# Design review: a minibinder against a DUF2958 domain-containing protein

The target was a DUF2958 domain-containing protein from Acidobacteriota.

Target sequence: MPVRDIFPNGVRQSLPPLHSQEGLSDPIVHLKFFTRDADWSWYVTEGSPKGDDFVFFGFVVGLEEEWGHFSLSELTEARGPSGFPIERDLHFKPDRFSRVMAEHRLNAQLEE

Starting binder sequence: MTRKEILKMKAEQVLREFKRAAEAAPIPDINAAFEKHLGKIKAVGLTPEKVEKYKARMQIGLPLIRIRAEPRAAAQ

Predicted complex (target, then binder):
Amino acid sequence: MPVRDIFPNGVRQSLPPLHSQEGLSDPIVHLKFFTRDADWSWYVTEGSPKGDDFVFFGFVVGLEEEWGHFSLSELTEARGPSGFPIERDLHFKPDRFSRVMAEHRLNAQLEE
Amino acid sequence: MTRKEILKMKAEQVLREFKRAAEAAPIPDINAAFEKHLGKIKAVGLTPEKVEKYKARMQIGLPLIRIRAEPRAAAQ
Repeated sequence: MPVRDIFPNGVRQSLPPLHSQEGLSDPIVHLKFFTRDADWSWYVTEGSPKGDDFVFFGFVVGLEEEWGHFSLSELTEARGPSGFPIERDLHFKPDRFSRVMAEHRLNAQLEE
Repeated sequence: MTRKEILKMKAEQVLREFKRAAEAAPIPDINAAFEKHLGKIKAVGLTPEKVEKYKARMQIGLPLIRIRAEPRAAAQ
């Protein structure tokens, strides 16, 4: 399978800049990145360029659940235990964080 | 609370402990933190299938922690 660009220009242009949703209790999640082989998800609300890189802000479900910053270079370099790259969920539609997390938790319960 | 829920809670606490230990460790010691906490996961009482799922979550955490811990030269 050819390597896909997980953050093409069209998607980049749709993302609000860092801090733009900082005051909101239920921000819009615009993007989702995920691992197919390690149960990690990144729910992105904002992002901005930083030098030759790009910095995201979002809610990360991995070793624990936490809000934080992460870079495009970190996402593109990481590989799961079976060698799969981090991918962008192409079916994800922007929605409020509360609804996104309700669906995330339902899907996690169904996979138990 | 069911037994299944209790075991999940215990496993998730081990993952949080691993994250804290690995983030605080010098780069040479990150693998030792991984092995120690994988041992704790194996001791929780989970099925072998669930142990492998938690191991996979820990395994992707290693490269992300190492990437963040790697010094970035200002001259880049």

All structures and changes in binding described here were predicted by computation, and none was measured.

## 1. Methionine in place of Ile60

The binder's Ile60, in helix 3, rested against the target's Thr35, Ala38 and Trp40. With methionine in its place, the target was predicted to be engaged far better than by the starting design. Met60 kept those neighbours and also reached the target's Arg79 and Ile86, so its longer, flexible, unbranched side chain probably filled this largely nonpolar pocket more completely. The variant became the parent sequence.

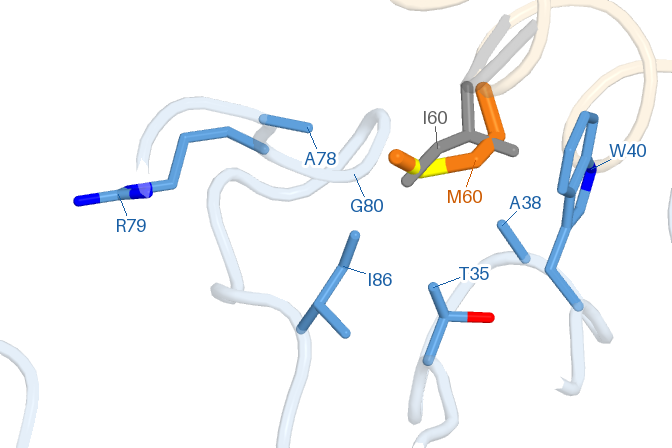
Methionine (orange) in place of Ile60 (gray), with target residues in blue, including Thr35, Ala38, Trp40, Arg79 and Ile86. In every panel, a dashed line is a polar contact in that particular model; the text counts only contacts that most of the models share.

## 2. Phenylalanine in place of Met60

Phenylalanine replaced the new methionine, which lay among the target's Thr35, Ala38, Trp40, Arg79 and Ile86. This mutant was expected to bind far less avidly than the parent sequence. The ring added contacts with target residues Trp42, Ala78 and Gly80, but the binder's Lys4 and Lys8 lost hold of the target's Glu112. A rigid ring may have been too bulky to fit without disturbing the rest of the interface. Met60 stayed.

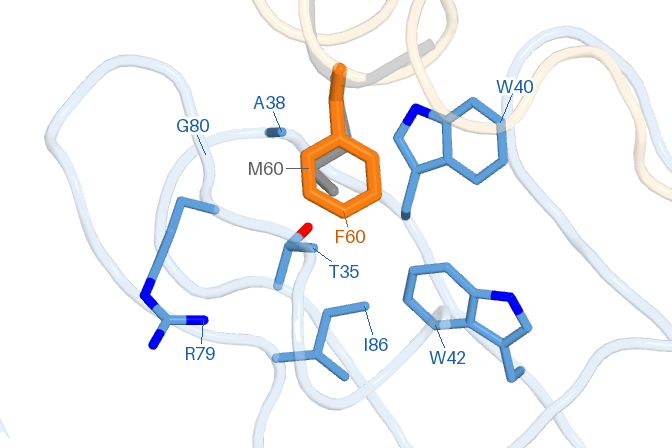
Phenylalanine in place of Met60, with target residues including Trp40, Trp42, Arg79 and Gly80.

## 3. Valine in place of Leu15

Leu15, in the binder's helix 1, leaned on the target's Leu63. With valine there, the binder was expected to bind much less tightly. Val15 still touched Leu63, but the binder shifted: its Arg72 gained a salt bridge to the target's Glu22, while its Lys8 and Lys19 lost theirs to Glu112 and Glu64, respectively. The shorter, branched side chain may have maintained contact only at the cost of a poorer overall fit. Leucine was retained.

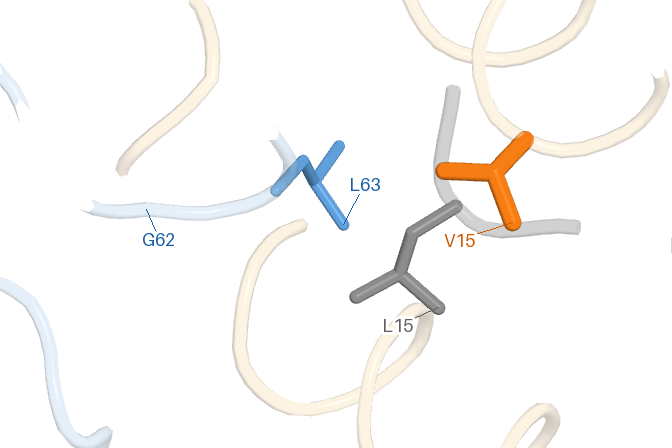
Valine in place of Leu15, beside the target's Gly62 and Leu63.

## 4. Tryptophan in place of Phe18

The binder's Phe18, a turn further along helix 1, also lay against the target's Leu63. With tryptophan in place, modelled engagement was far worse than for the parent sequence. The variant could not be placed reliably on the target, leaving no new contacts to interpret. Packing here plausibly depended on the particular shape and nonpolar character of the phenyl ring, which was kept.

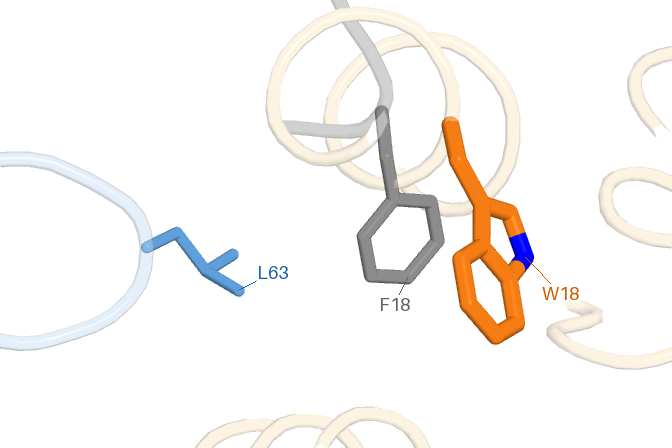
Tryptophan in place of Phe18, overlaid on the parent's pose near the target's Leu63.

## 5. Phenylalanine in place of Arg68

Arg68, in the binder's helix 3, had no consistent target partner at this stage. The phenylalanine mutant was predicted to bind about as avidly as the parent sequence. Phe68 met the target's Trp40, but this aromatic contact apparently brought no net benefit, and the substitution was not carried forward.

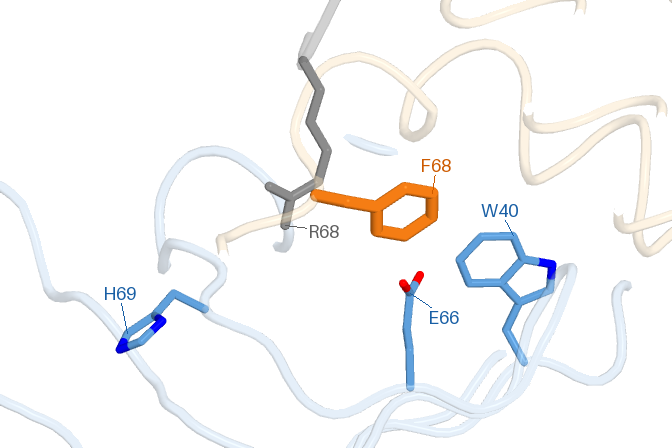
Phenylalanine in place of Arg68 near the target's Trp40, Glu66 and His69, with the parent overlaid on the variant's pose.

## 6. Serine in place of Ala56

Ala56, also in helix 3, only grazed the target's Asp37, Ala38 and Pro81. With serine, the binder was expected to bind about as tightly as before. Ser56 brushed the same residues, while the binder's Lys4 and Ile65 slipped away from the target's Glu112 and Leu63, respectively. The hydroxyl found no hydrogen-bond partner on the target, and either small residue seemed adequate. Alanine remained.

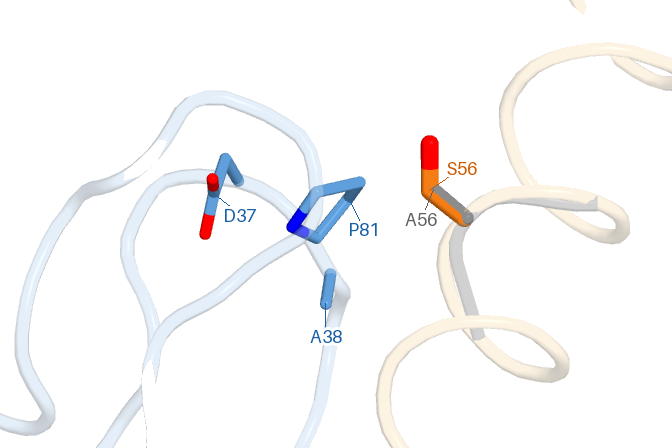
Serine in place of Ala56, with the target's Asp37, Ala38 and Pro81.

## 7. Arginine in place of Lys53

The binder's Lys53, in helix 3, made no lasting contact with the target. With arginine in place, the target was predicted to be engaged better than by the parent sequence. Arg53 formed salt bridges with the target's Asp39 and Glu111. Its broad guanidinium group can span two carboxylates, which may have helped in this background, although that did not make the bridges essential. This variant became the parent sequence.

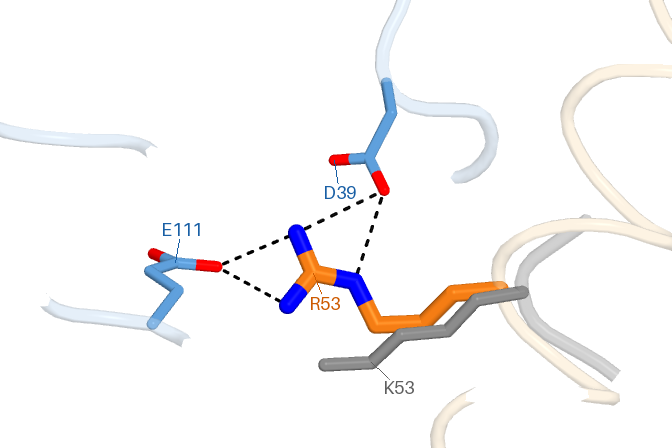
Arginine in place of Lys53, with the target's Asp39 and Glu111.

## 8. Lysine in place of Ala75

Ala75 sat at the end of the binder's helix 3, without a regular target contact. The lysine mutant was expected to bind much as the parent sequence did. Lys75 reached the target's His19, but a flexible side chain so near the terminus probably offered little anchorage. The substitution was set aside.

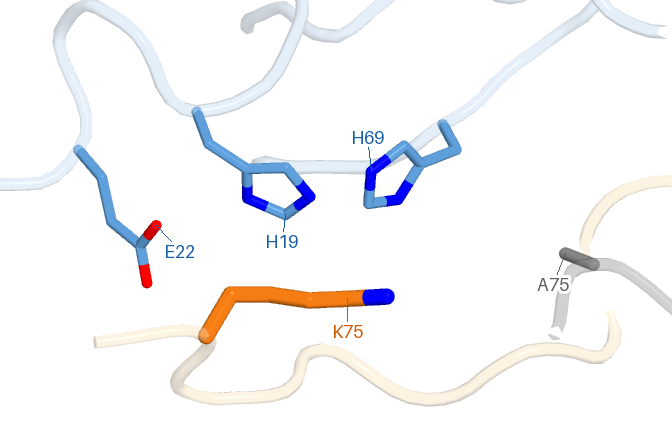
Lysine in place of Ala75 near the target's His19, Glu22 and His69, with the parent overlaid on the variant's pose.

## 9. Arginine in place of Pro71

Pro71, late in the binder's helix 3, likewise had no stable partner on the target. With arginine, the binder was expected to bind more tightly. Arg71 formed hydrogen bonds with the target's Ser71 and Ser73 and a salt bridge with its Glu77. Nearby, the binder's Leu64 and Ile67 gained contact with the target's Ala78, and Ile67 with Glu77 too. The benefit could have come from matching this polar, acidic patch, from relieving the helix of a proline, or from both. The variant was adopted as the parent sequence.

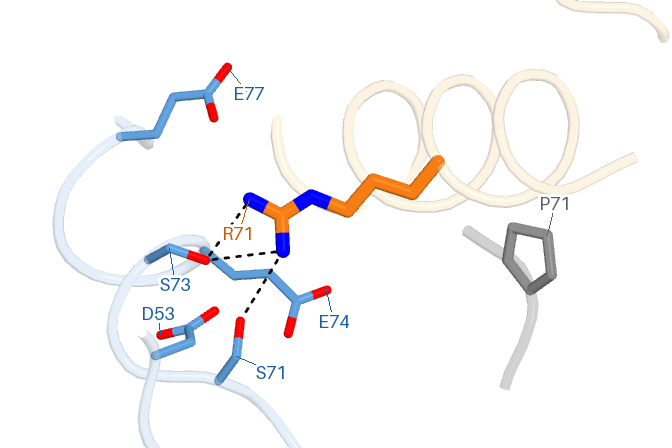
Arginine in place of Pro71 near target residues including Ser71, Ser73 and Glu77, with the parent overlaid on the variant's pose.

## 10. Histidine in place of Phe18

Histidine replaced the helix 1 phenylalanine that bore on the target's Leu63. With this substitution, computed engagement was far worse than for the parent sequence. No dependable binding arrangement emerged, so contacts could not explain the loss. Since both a smaller, polar ring and the larger tryptophan fared badly, aromaticity alone seemed insufficient. Phe18 was kept.

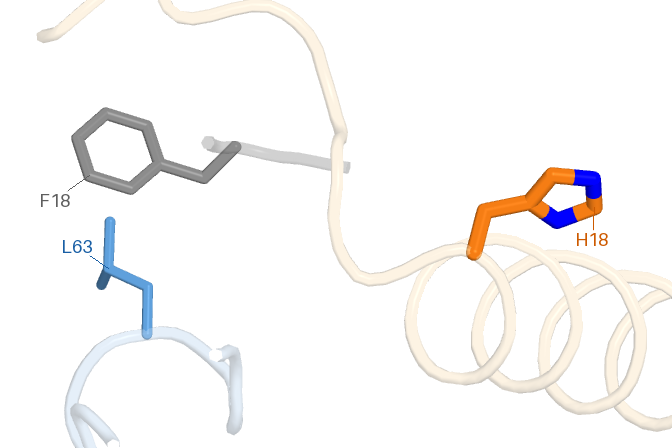
Histidine in place of Phe18, overlaid on the parent's pose near the target's Leu63.

## 11. Lysine in place of Arg68

In the current parent sequence, Arg68 of helix 3 lay against the target's Glu74, formed a salt bridge with it, and hydrogen-bonded to the backbone of the target's His69. The lysine mutant was predicted to bind about as avidly as its parent. Lys68 held Glu74 but lost the hydrogen bond, while the binder's Ile67 gained contact with Glu74 and its Arg71 paired with the target's Asp53. These changes may have balanced out, or the position may have mattered little, as phenylalanine had suggested. Arginine stayed.

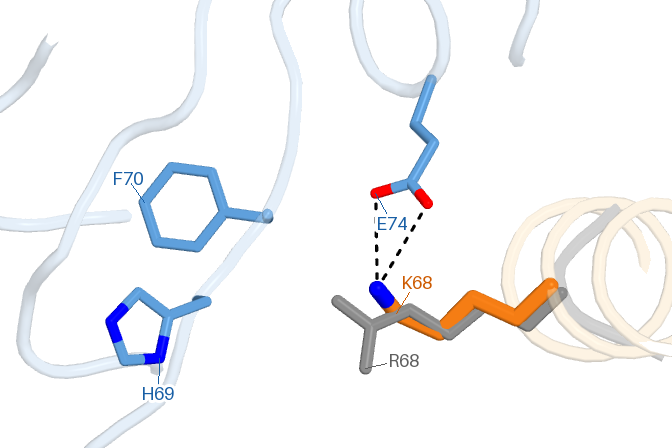
Lysine in place of Arg68, with the target's His69, Phe70 and Glu74.

## 12. Lysine in place of Arg57

The binder's Arg57, in helix 3, touched the target's Asp39 and Trp40. It hydrogen-bonded to Trp40 through its own backbone, and also to the backbone of the target's Gly62. With lysine, the binder was expected to bind roughly as tightly. Lys57 gave up the packing against Trp40 but preserved the Asp39 contact and both hydrogen bonds, probably enough to do the same job. The parent sequence was unchanged.

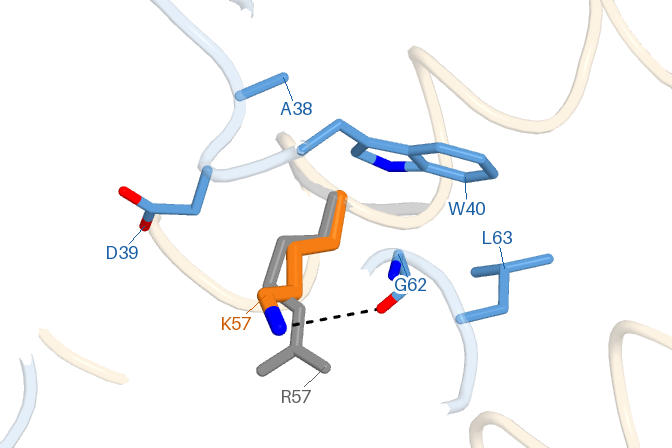
Lysine in place of Arg57, with target residues including Asp39, Trp40 and Gly62.

## 13. Asparagine in place of Arg53

Arg53, introduced earlier in helix 3, bridged the target's Asp39 and Glu111. With asparagine in place, the target was predicted to be engaged about as well as by the parent sequence. Asn53 lost both salt bridges and found no steady replacement, so the contacts did not explain the result. The bridges may have mattered less once the binder had Arg71, but this was not tested directly. Arg53 was retained.

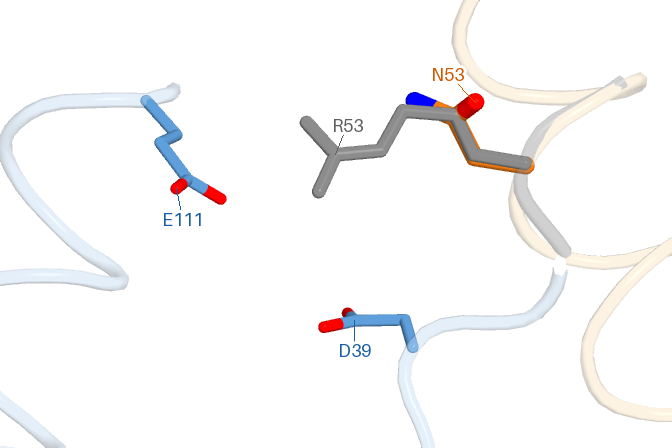
Asparagine in place of Arg53, with the target's Asp39 and Glu111.

## 14. Leucine in place of Lys19

Lys19, in the binder's helix 1, lay across the target's Leu63 and Glu64 and formed salt bridges with Glu64 and Glu66. The leucine mutant was expected to bind much like the parent sequence. Leu19 preserved the packing without either bridge. Exposed charge pairs often yield little after the cost of shedding water, and nonpolar contact may have covered any loss. Lysine remained.

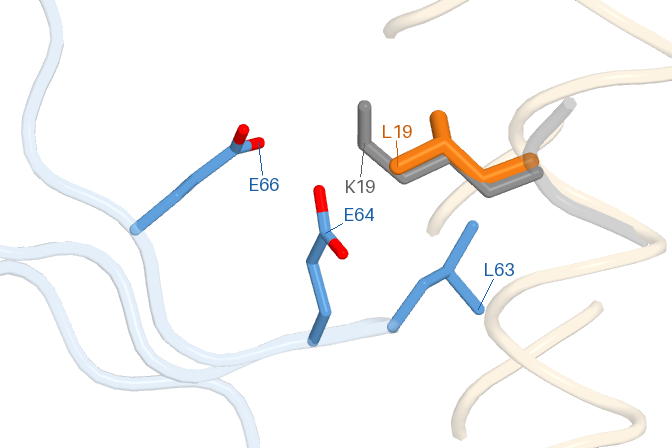
Leucine in place of Lys19, with the target's Leu63, Glu64 and Glu66.

## 15. Leucine in place of Arg16

The binder's Arg16, in helix 1, rested on the target's Glu64 without forming a salt bridge. With leucine, the binder was expected to bind about as tightly. Leu16 made the same contact, suggesting that the positive charge contributed little. The substitution was not kept.

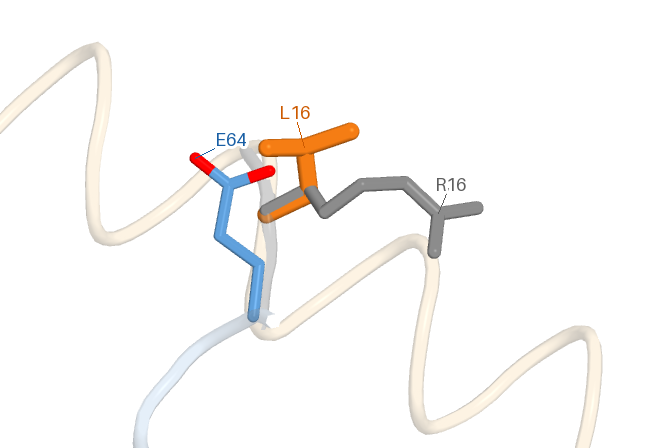
Leucine in place of Arg16, beside the target's Glu64.

## 16. Tyrosine in place of Arg16

The same arginine, adjoining the target's Glu64, was next replaced by tyrosine. With the ring in place, modelled engagement roughly matched that of the parent sequence. Tyr16 also settled against Glu64. Charged, aliphatic and aromatic side chains had now fared alike, implying a permissive position, and Arg16 stayed.

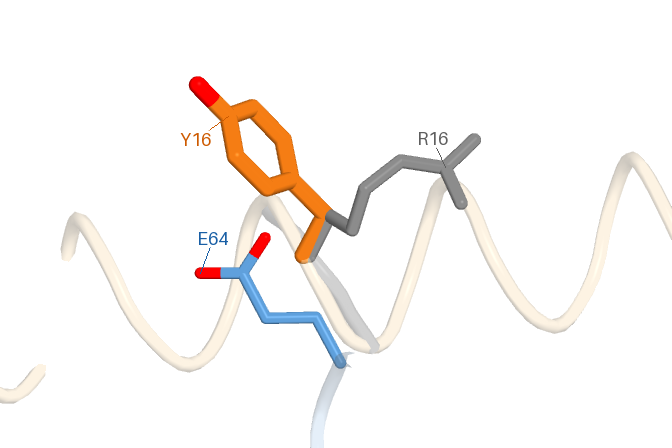
Tyrosine in place of Arg16, beside the target's Glu64.

## 17. Leucine in place of Arg20

Arg20, in the binder's helix 1, formed a salt bridge with the target's Glu64. The leucine mutant was predicted to bind about as avidly as the parent sequence. Leu20 had no persistent target contact, so the bridge appeared dispensable, perhaps because the binder's Lys19 also paired with Glu64. Arginine was retained.

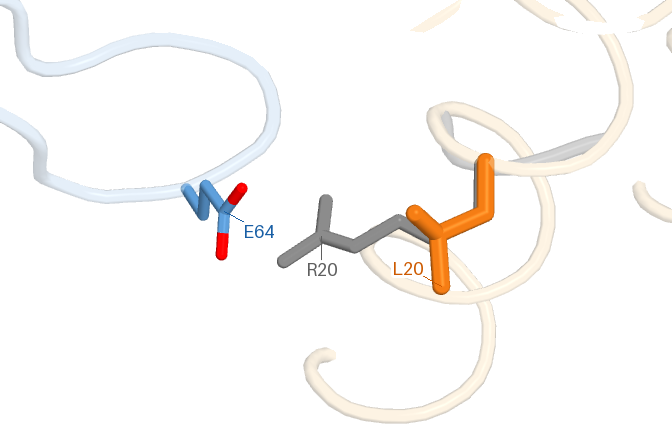
Leucine in place of Arg20, with the target's Glu64.

## The resulting design and what the target wants

The best design carried methionine in place of Ile60, arginine in place of Lys53 and arginine in place of Pro71. It was predicted to bind far better than the starting design, with a confidently modelled interface.

Final binder sequence: MTRKEILKMKAEQVLREFKRAAEAAPIPDINAAFEKHLGKIKAVGLTPEKVERYKARMQMGLPLIRIRAERRAAAQ

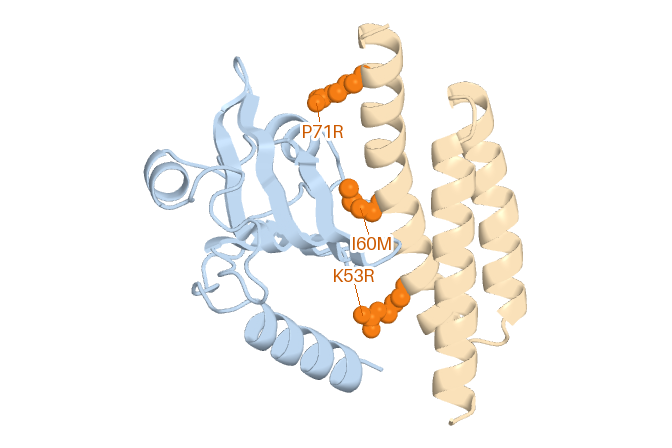
The whole final complex, with the target in pale blue, the binder in pale orange and the side chains that differ from the start as orange spheres.

The predictions favored closely fitted nonpolar side chains at two sites. On the binder's helix 3, flexible methionine at position 60 suited the target pocket around Trp40 and Ile86 far better than isoleucine or phenylalanine. The binder's Leu64 and Ile67 extended that surface but were never varied. On helix 1, Leu15 and Phe18 were the preferred partners for the target's Leu63.

Around these sites, the predictions favored arginine within reach of acidic target residues: at binder position 71, facing Glu77, and less certainly at 53, where asparagine later served about as well. Binder position 57 accepted either long basic residue, 56 accepted either small one, and 16, 19, 20, 68 and 75 tolerated the single substitutions tried.

The choices to avoid, by these predictions, were valine at binder position 15, tryptophan or histidine at 18, and phenylalanine at 60. Extra contacts alone were a poor guide, and side-chain shape at the nonpolar sites mattered more to predicted binding than keeping any one of the salt bridges tested.